Substitutions in an antibody Fv against a Cysteiniphilum antidote protein

The target is an addiction module antidote protein from Cysteiniphilum, or possibly one domain of it: MNKNIEQNTTDYHAHLIQSLHDKEEAVAYLEVALEEYENDGDSQAFMLALKNIVEAQGGVGSLSKKTGLDRAHLYRVLSSKGNPRFITLGNILKALGFKLSVNSV

The starting binder is an antibody Fv: VH: EVQLVQSGAEVKKPGESLRISCKGSGYKFTFSPTSWVRQMPGKGLEWMGRIYVLAGIANYSPSFQGHVTLSADKSISTAYLQWSSLKASDTAIYYCARDKFGYRNVQDSWGQGTLVTVSS VL: DIQMTQSPSSLSASVGDRVTITCRASQSIDDDVNWYQQKPGKAPKLLIYAASNLGSGVPSRFSGRLSGTDFTLTISSLQPEDFATYYCQQGLTDPLTFGQGTKVEIK

Here is the predicted structure of the unmutated complex.
């Protein structure tokens, strides 16, 4: 019935990205991504989650400036097939304002 | 562990309303869409729609648009499937399922199903 | 709507047999195909997602492949617990659609 309702129900990705503009929500999302990875070992899902956070937190352009890595390199690293070295991942997380921590289970 | 627990079986008459529920646990409910799937007696699986809990927005299969309403209460991690006026042809088992985190449209965890019987 | 045509609709097999189930999409869907197993009276269980990835806890005897719009599920050595109905599903575009199912029975 309402055109606005139909338009809004087809764009999950846009709603997700908007929610991730909030830094606390982005941290919660990354924590969930790590927890899901621990359960199923799916690195593609983790890399897609990281890409979503980068899109919400200023995009690849901002990240490129903060890390010193060129945009093409960052697109490859953040792809679902990406496999960054640990140091590269650490630099990306630091540039996003995140800190790695470890908990025993 | 990821779990979806559905409300119990229902026996109703045509024209009555009904709301069945699906409570998720062991995962962040708002970060995974919840789908509903119908299985009529002796038949295959039919996707009815999904609710994007984070946005509070539902998408419907054309076959169910206008006949059912999907909603959620994120404070209790519960999704709902609702009919305002049941038909005898609504007799089926209804499953809820969440989408796998990070993926689109991959139902990796399912509720146990709710049998709805609609007869005069 | 994207139709998923599944074949065969049923088959009989013995423990240890290699079983192949085929699903064809009515148009290109990349690798957006999932496979589910459903036992009588039970909810479906994810076996394969994105055409070839094993679901969590799924035995390695299950595998998925794609070629164009043809998708196959293979069980390399059928076990007693594998007698069930199998469904393919396209996940590219709404409405999500399932194949009609393949019932695998004991010979």
């Amino acid at each position: 019935m309402n055109k606005n309702i139909e338009q809004n129900t087809t764009d999950y990705h846009a709603h997700l990205i908007q929610s991730l503009h909030d830094k606390e929500e982005a941290v919660a999302y990354l924590e969930v991504a790590l927890e899901e990875y621990e359960n199923d070992g799916d690195s593609q899902a983790f890399m897609l989650a990281l890409k979503n956070i980068v899109e919400a937190q200023g995009g690849v352009g901002s990240l490129s400036k903060k890390t010193g890595l060129d945009r093409a390199h960052l697109y490859r690293v953040l792809s679902s097939k990406g496999n960054p070295r640990f140091i590269t991942l650490g630099n990306i997380l630091k540039a996003l304002g995140f800190k790695l921590s470890v908990n025993s289970v | 562990e990821v779990q979806l627990v559905q409300s119990g079986a229902e026996v109703k008459k045509p024209g009555e309303s009904l709301r069945i529920s699906c409570k998720g646990s062991g995962y962040k409910f708002t970060f995974s869409p919840t789908s509903w799937v119908r299985q009529m007696p002796g038949k295959g699986l039919e996707w009815m729609g999904r609710i994007y809990v984070l946005a509070g927005i539902a998408n419907y299969s054309p076959s169910f648009q206008g006949h059912v309403t999907l909603s959620a209460d994120k404070s209790i991690s519960t999704a709902y499937l609702q009919w305002s006026s049941l038909k005898a042809s609504d007799t089926a088992i209804y499953y809820c399922a969440r989408d796998k985190f990070g993926y689109r449209n991959v139902q990796d965890s399912w509720g146990q199903g709710t049998l709805v019987t609609v007869s005069s | 709507d994207i139709q998923m045509t599944q074949s065969p609709s049923s088959l009989s097999a013995s423990v240890g047999d290699r079983v192949t189930i085929t699903c064809r999409a009515s148009q290109s869907i990349d690798d957006d195909v999932n496979w589910y197993q459903q036992k009588p009276g039970k909810a479906p269980k994810l076996l394969i997602y994105a055409a070839s990835n094993l679901g969590s806890g799924v035995p390695s005897r299950f595998s998925g492949r794609l070629s164009g719009t043809d998708f196959t599920l293979t069980i390399s050595s059928l076990q007693p617990e594998d007698f069930a109905t199998y469904y393919c599903q396209q996940g590219l575009t709404d409405p999500l659609t399932f194949g009609q199912g393949t019932k695998v029975e004991i010979k």

The site is largely helical. Target Tyr12, His15 and Leu16 face CDR-H2, a mostly nonpolar patch around target Tyr29 and Val32 meets CDR-H1 and CDR-H3, and target Glu36, Asp40 and Asp42 form an acidic stretch. Binder residues are marked VH or VL, and numbering is sequential along each chain. All structures and binding effects come from evaluating modelled interfaces, with nothing measured.

What happens when the starting design takes VH p.Ile57Val, p.Phe101Leu and p.Tyr103Glu? It is predicted to bind far worse, with no reliable pose. VH Ile57 originally rests on target His15, VH Phe101 on the nonpolar patch, and VH Tyr103 on target Asp42 and Ala45. Losing a ring and placing an acid near target Asp42 could both hurt, but this round cannot separate the causes.

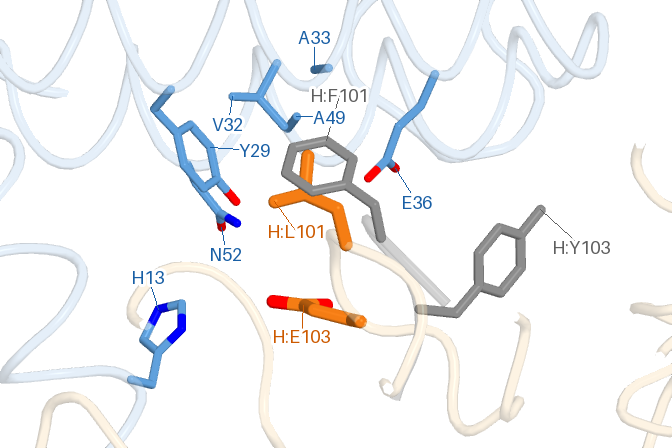
VH p.Phe101Leu and p.Tyr103Glu near target Tyr29, Val32 and Glu36, with old side chains gray, new ones orange and target residues blue. Here and below, any dashes link polar atoms that lie close in one sampled model; the text counts only contacts that most of the models share.

How does the starting design respond to VH p.Ser32Arg? The variant is predicted to bind better and becomes the best design so far. Serine at this CDR-H1 position has no consistent partner, whereas arginine forms a salt bridge with target Glu36. The pose shifts: VH Arg98 gives up its bridge to that glutamate, VH Lys100 switches to it from target Asp42, and VL Tyr49 loses its hydrogen bond to target Asp42. Added positive charge probably suits this acidic stretch.

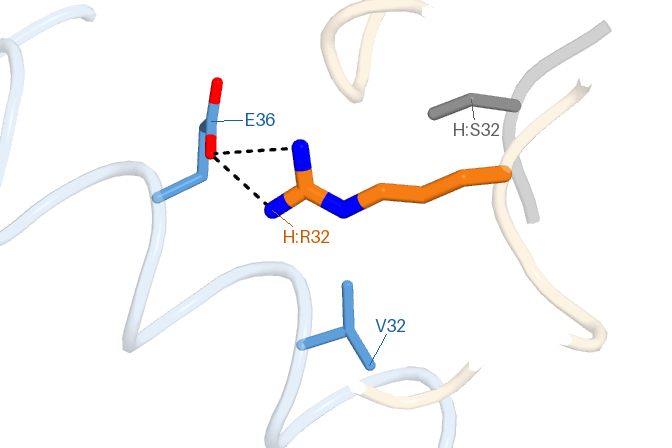
VH p.Ser32Arg beside target Val32 and Glu36.

What does VH p.Ala55Asn do in CDR-H2? The design is predicted to bind worse, so alanine stays. Alanine touches target His15, and asparagine keeps that contact while reaching target Tyr12 and hydrogen bonding to target Asp11. These added contacts do not explain the loss.

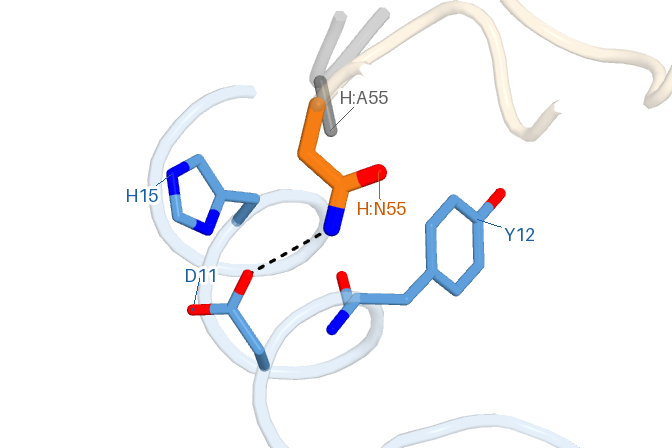
VH p.Ala55Asn with target Asp11, Tyr12 and His15.

What if VH p.Ala55Asn comes with p.Ile57Glu and p.Tyr103Arg? This combination is predicted to bind better, and all three substitutions are carried forward. In a shifted pose, VH Asn55 again bonds to target Asp11, while VH Glu57 gives up isoleucine's contact with target His15 and only grazes target Thr9 and Tyr12. In CDR-H3, VH Arg103 replaces tyrosine's hydrogen bond to target Asp42 with a salt bridge and also bonds to target Gln44. That charge pairing plausibly helps, though no variant isolates it.

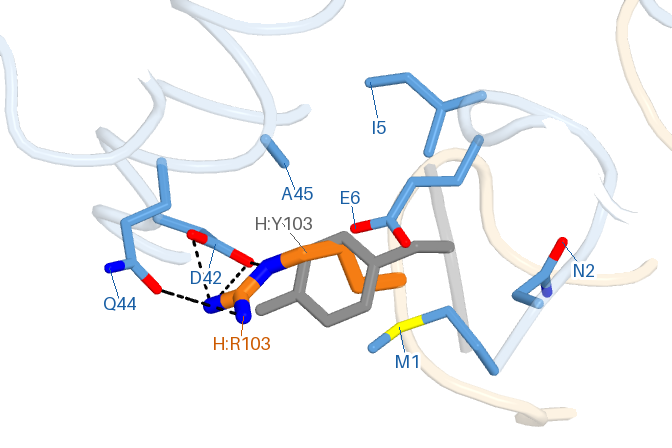
VH p.Tyr103Arg near target Asp42, Gln44 and Ala45.

How do VH p.Tyr52Gly, p.Leu54Val and p.Gly102Asp fare together? Predicted binding is far worse, and the set is dropped. Beforehand, VH Tyr52 and Leu54 both lie against target Tyr12, and VH Gly102 just brushes the target. The variant has no dependable pose, so reduced CDR-H2 packing and an extra acid facing an acidic site are only possible explanations.

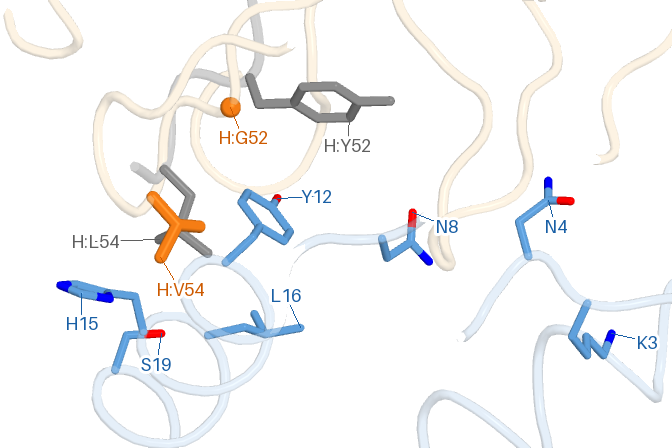
VH p.Leu54Val and p.Tyr52Gly with target Tyr12, His15 and Leu16.

What follows from VH p.Phe31Ile in CDR-H1? The Fv is predicted to bind worse, and phenylalanine is retained. Its ring lies against target Glu25, Ala28 and Tyr29, while isoleucine meets target Tyr29 and Val32. Hydrophobicity alone seems insufficient here, and a flat ring may fit this helix more closely.

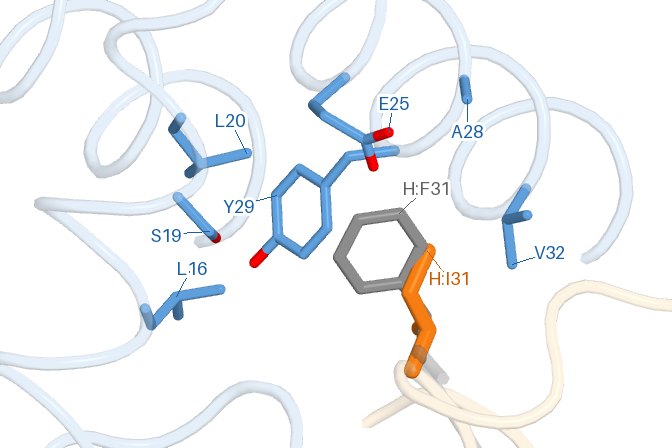
VH p.Phe31Ile beside target Glu25, Ala28, Tyr29 and Val32.

Where do VH p.Arg32Phe, p.Tyr52Trp and p.Phe101Gln lead? They give a variant predicted to bind far worse, which is set aside. VH Phe32 touches target Val32 but cannot form the salt bridge to target Glu36. VH Trp52 adds target Thr9 to the existing contact with target Tyr12, and VH Gln101 no longer reaches target Ala33 or Glu36. The lost charge and a polar amide on the nonpolar patch are both plausible costs.

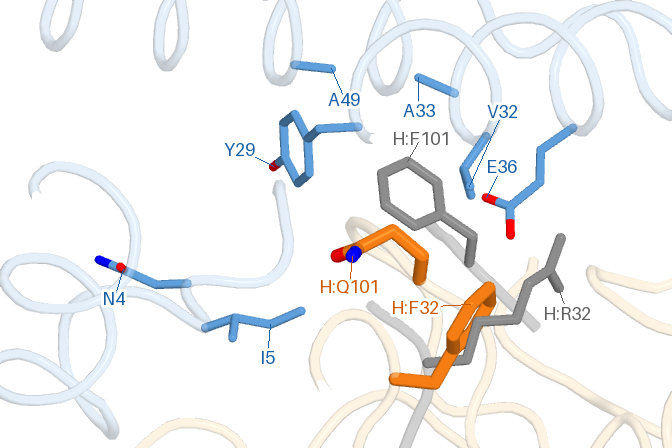
VH p.Phe101Gln and p.Arg32Phe with target Tyr29, Val32, Ala33 and Glu36.

What is the effect of VH p.Phe31Glu, p.Glu57Gln and p.Phe101Asp? The result is predicted to bind far worse, so none is kept. No trustworthy pose emerges. VH Glu57 has only a faint contact to lose, but both phenylalanines cover the helix bearing target Tyr29. Acids probably make poor replacements, since burying a charge on a nonpolar surface is costly.

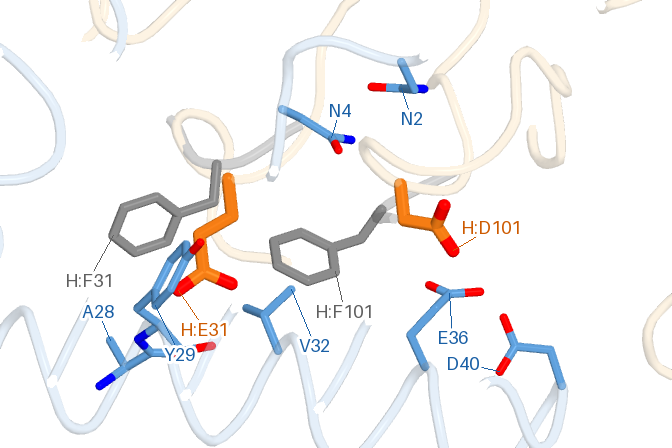
VH p.Phe101Asp and p.Phe31Glu, laid onto the earlier design's pose, near target Tyr29, Val32 and Glu36.

How about VH p.Leu54Phe, p.Lys100Asn and p.Phe101Tyr? Far worse binding is predicted, leaving the best design so far unchanged. The variant cannot be placed with confidence. Asparagine cannot reproduce the salt bridges from VH Lys100 to target Glu36 and Asp40, and the larger side chains may fit poorly near target Tyr12 and Tyr29. Each substitution's share is unknown.

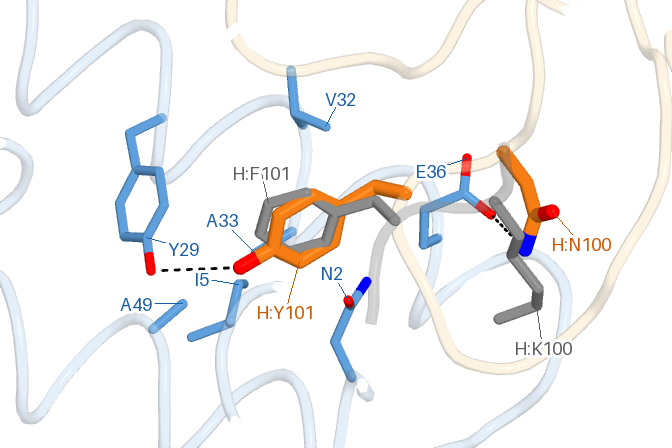
VH p.Phe101Tyr and p.Lys100Asn near target Tyr29, Val32 and Glu36.

What does VH p.Leu54Asn do by itself? This Fv is predicted to bind worse, so leucine remains. Leucine spans target Tyr12, His15 and Leu16, but asparagine keeps only the tyrosine, and the pose moves. This part of CDR-H2 appears to need a nonpolar side chain with enough reach.

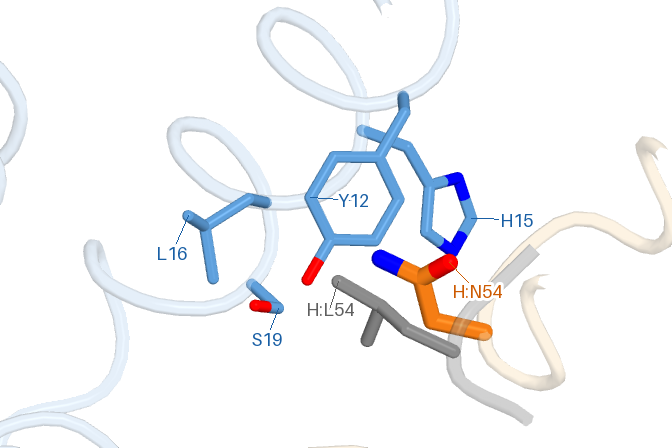
VH p.Leu54Asn with target Tyr12, His15 and Leu16.

What happens with VH p.Arg32Ser? Restoring serine gives a design predicted to bind worse, and arginine stays. The position loses its salt bridge to target Glu36, as does VH Lys100 in the shifted pose. VH Arg98 regains its own bridge there, apparently without making up the difference. The forward and reverse substitutions thus both favor arginine.

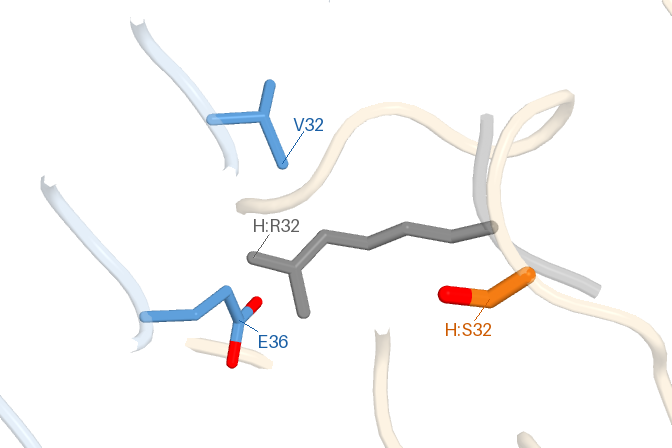
VH p.Arg32Ser beside target Val32 and Glu36.

How does the design take VH p.Phe31Trp, p.Gly102Lys and p.Arg103His? It is predicted to bind worse, and the substitutions are discarded. VH Trp31 gains target Leu16 and Val32 but loses target Ala28. VH Lys102 reaches well beyond glycine, forming a salt bridge with target Glu6 and a hydrogen bond with target Tyr29. VH His103 still hydrogen bonds to target Asp42 but lacks arginine's salt bridge. That loss, or the added bulk, may outweigh the new contacts.

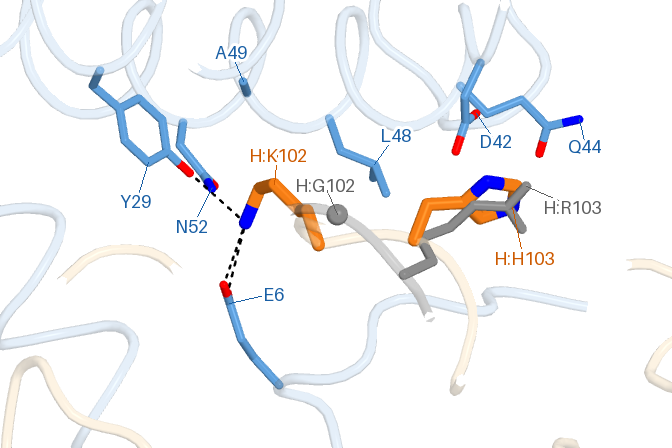
VH p.Arg103His and p.Gly102Lys with target Glu6, Tyr29, Asp42 and Gln44.

What comes of VH p.Phe101Tyr alone? The tyrosine variant is predicted to bind worse and is not adopted. The ring keeps its partners, target Tyr29, Val32, Ala33 and Glu36, and adds a hydrogen bond to target Tyr29, while VH Arg103 loses touch with target Ala45. Removing water from the hydroxyl may cost more than the new bond repays.

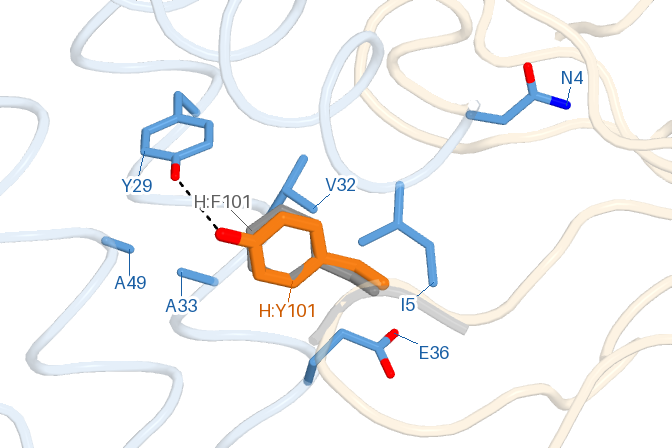
VH p.Phe101Tyr against target Tyr29, Val32, Ala33 and Glu36.

How does VH p.Lys28His in CDR-H1 compare? It is predicted to bind better and becomes the best design so far. Lysine touches target Ala28 and Val32, and histidine only the valine, while elsewhere VH Tyr52 gains contact with target Asn8. The contacts offer no clear reason for the gain.

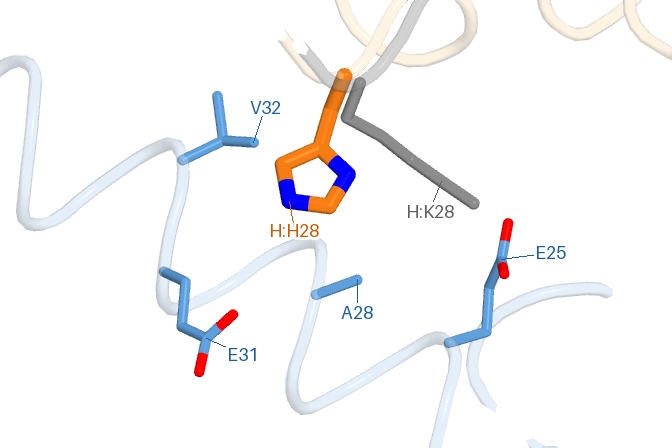
VH p.Lys28His near target Ala28 and Val32.

What results from VH p.Tyr52Gln, p.Phe101Ile and p.Arg104Ile? This variant is predicted to bind far worse and is rejected. It finds no convincing pose. Before the change, VH Tyr52 lies against target Ile5, Asn8, Thr9 and Tyr12, VH Phe101 covers the nonpolar patch, and VH Arg104 only skims target Asn4. Losing the aromatic rings is a likely cause, though not an isolated one.

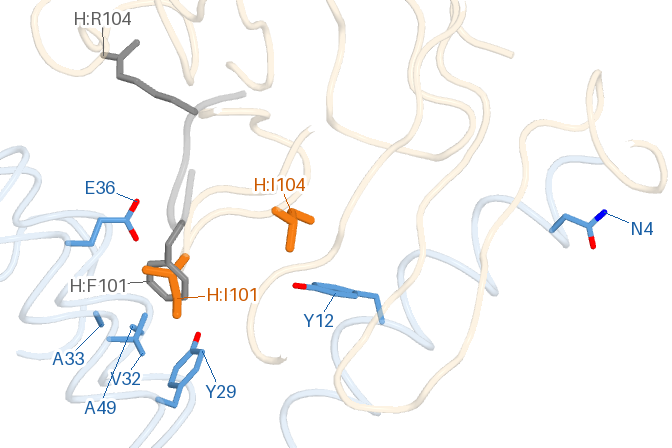
VH p.Phe101Ile and p.Arg104Ile with target Asn4, Tyr29 and Val32.

The best design overall carries VH p.Lys28His, p.Ser32Arg, p.Ala55Asn, p.Ile57Glu and p.Tyr103Arg, and is predicted to bind far better than the start: VH: EVQLVQSGAEVKKPGESLRISCKGSGYHFTFRPTSWVRQMPGKGLEWMGRIYVLNGEANYSPSFQGHVTLSADKSISTAYLQWSSLKASDTAIYYCARDKFGRRNVQDSWGQGTLVTVSS VL: DIQMTQSPSSLSASVGDRVTITCRASQSIDDDVNWYQQKPGKAPKLLIYAASNLGSGVPSRFSGRLSGTDFTLTISSLQPEDFATYYCQQGLTDPLTFGQGTKVEIK

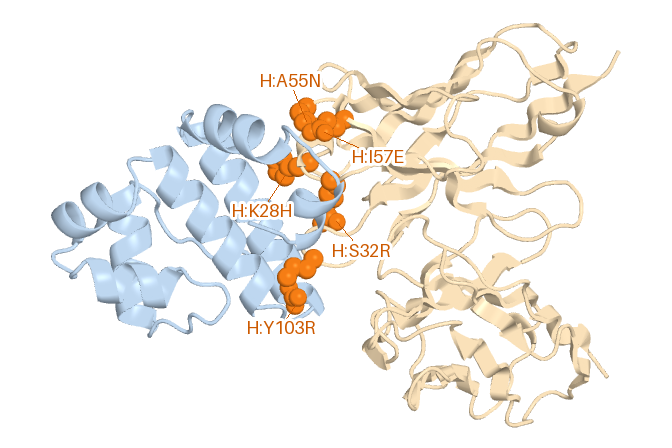
The whole final complex, with the target pale blue, the binder pale orange and side chains that differ from the start as orange spheres.

Against this target, the predictions favor nonpolar packing on the helices with positive charge along the acidic stretch. VH Phe31 and Phe101 cover the patch around target Tyr29, and VH Leu54 covers target Tyr12, His15 and Leu16, each supported by a single substitution. VH Tyr52 also packs broadly, but is changed only in combinations.

Among the charges, VH Arg32 opposite target Glu36 has the clearest support. VH Lys100 and Arg103 extend the pairing to target Asp40 and Asp42, on less direct evidence. Histidine is favored over lysine at VH position 28, while VH Asn55 and Glu57 are supported only together with VH Arg103. The predictions argue against shrinking the packing residues, making them more polar, or trading salt bridges for additional contacts, and every combination that puts an acid into CDR-H3 is predicted to bind far worse.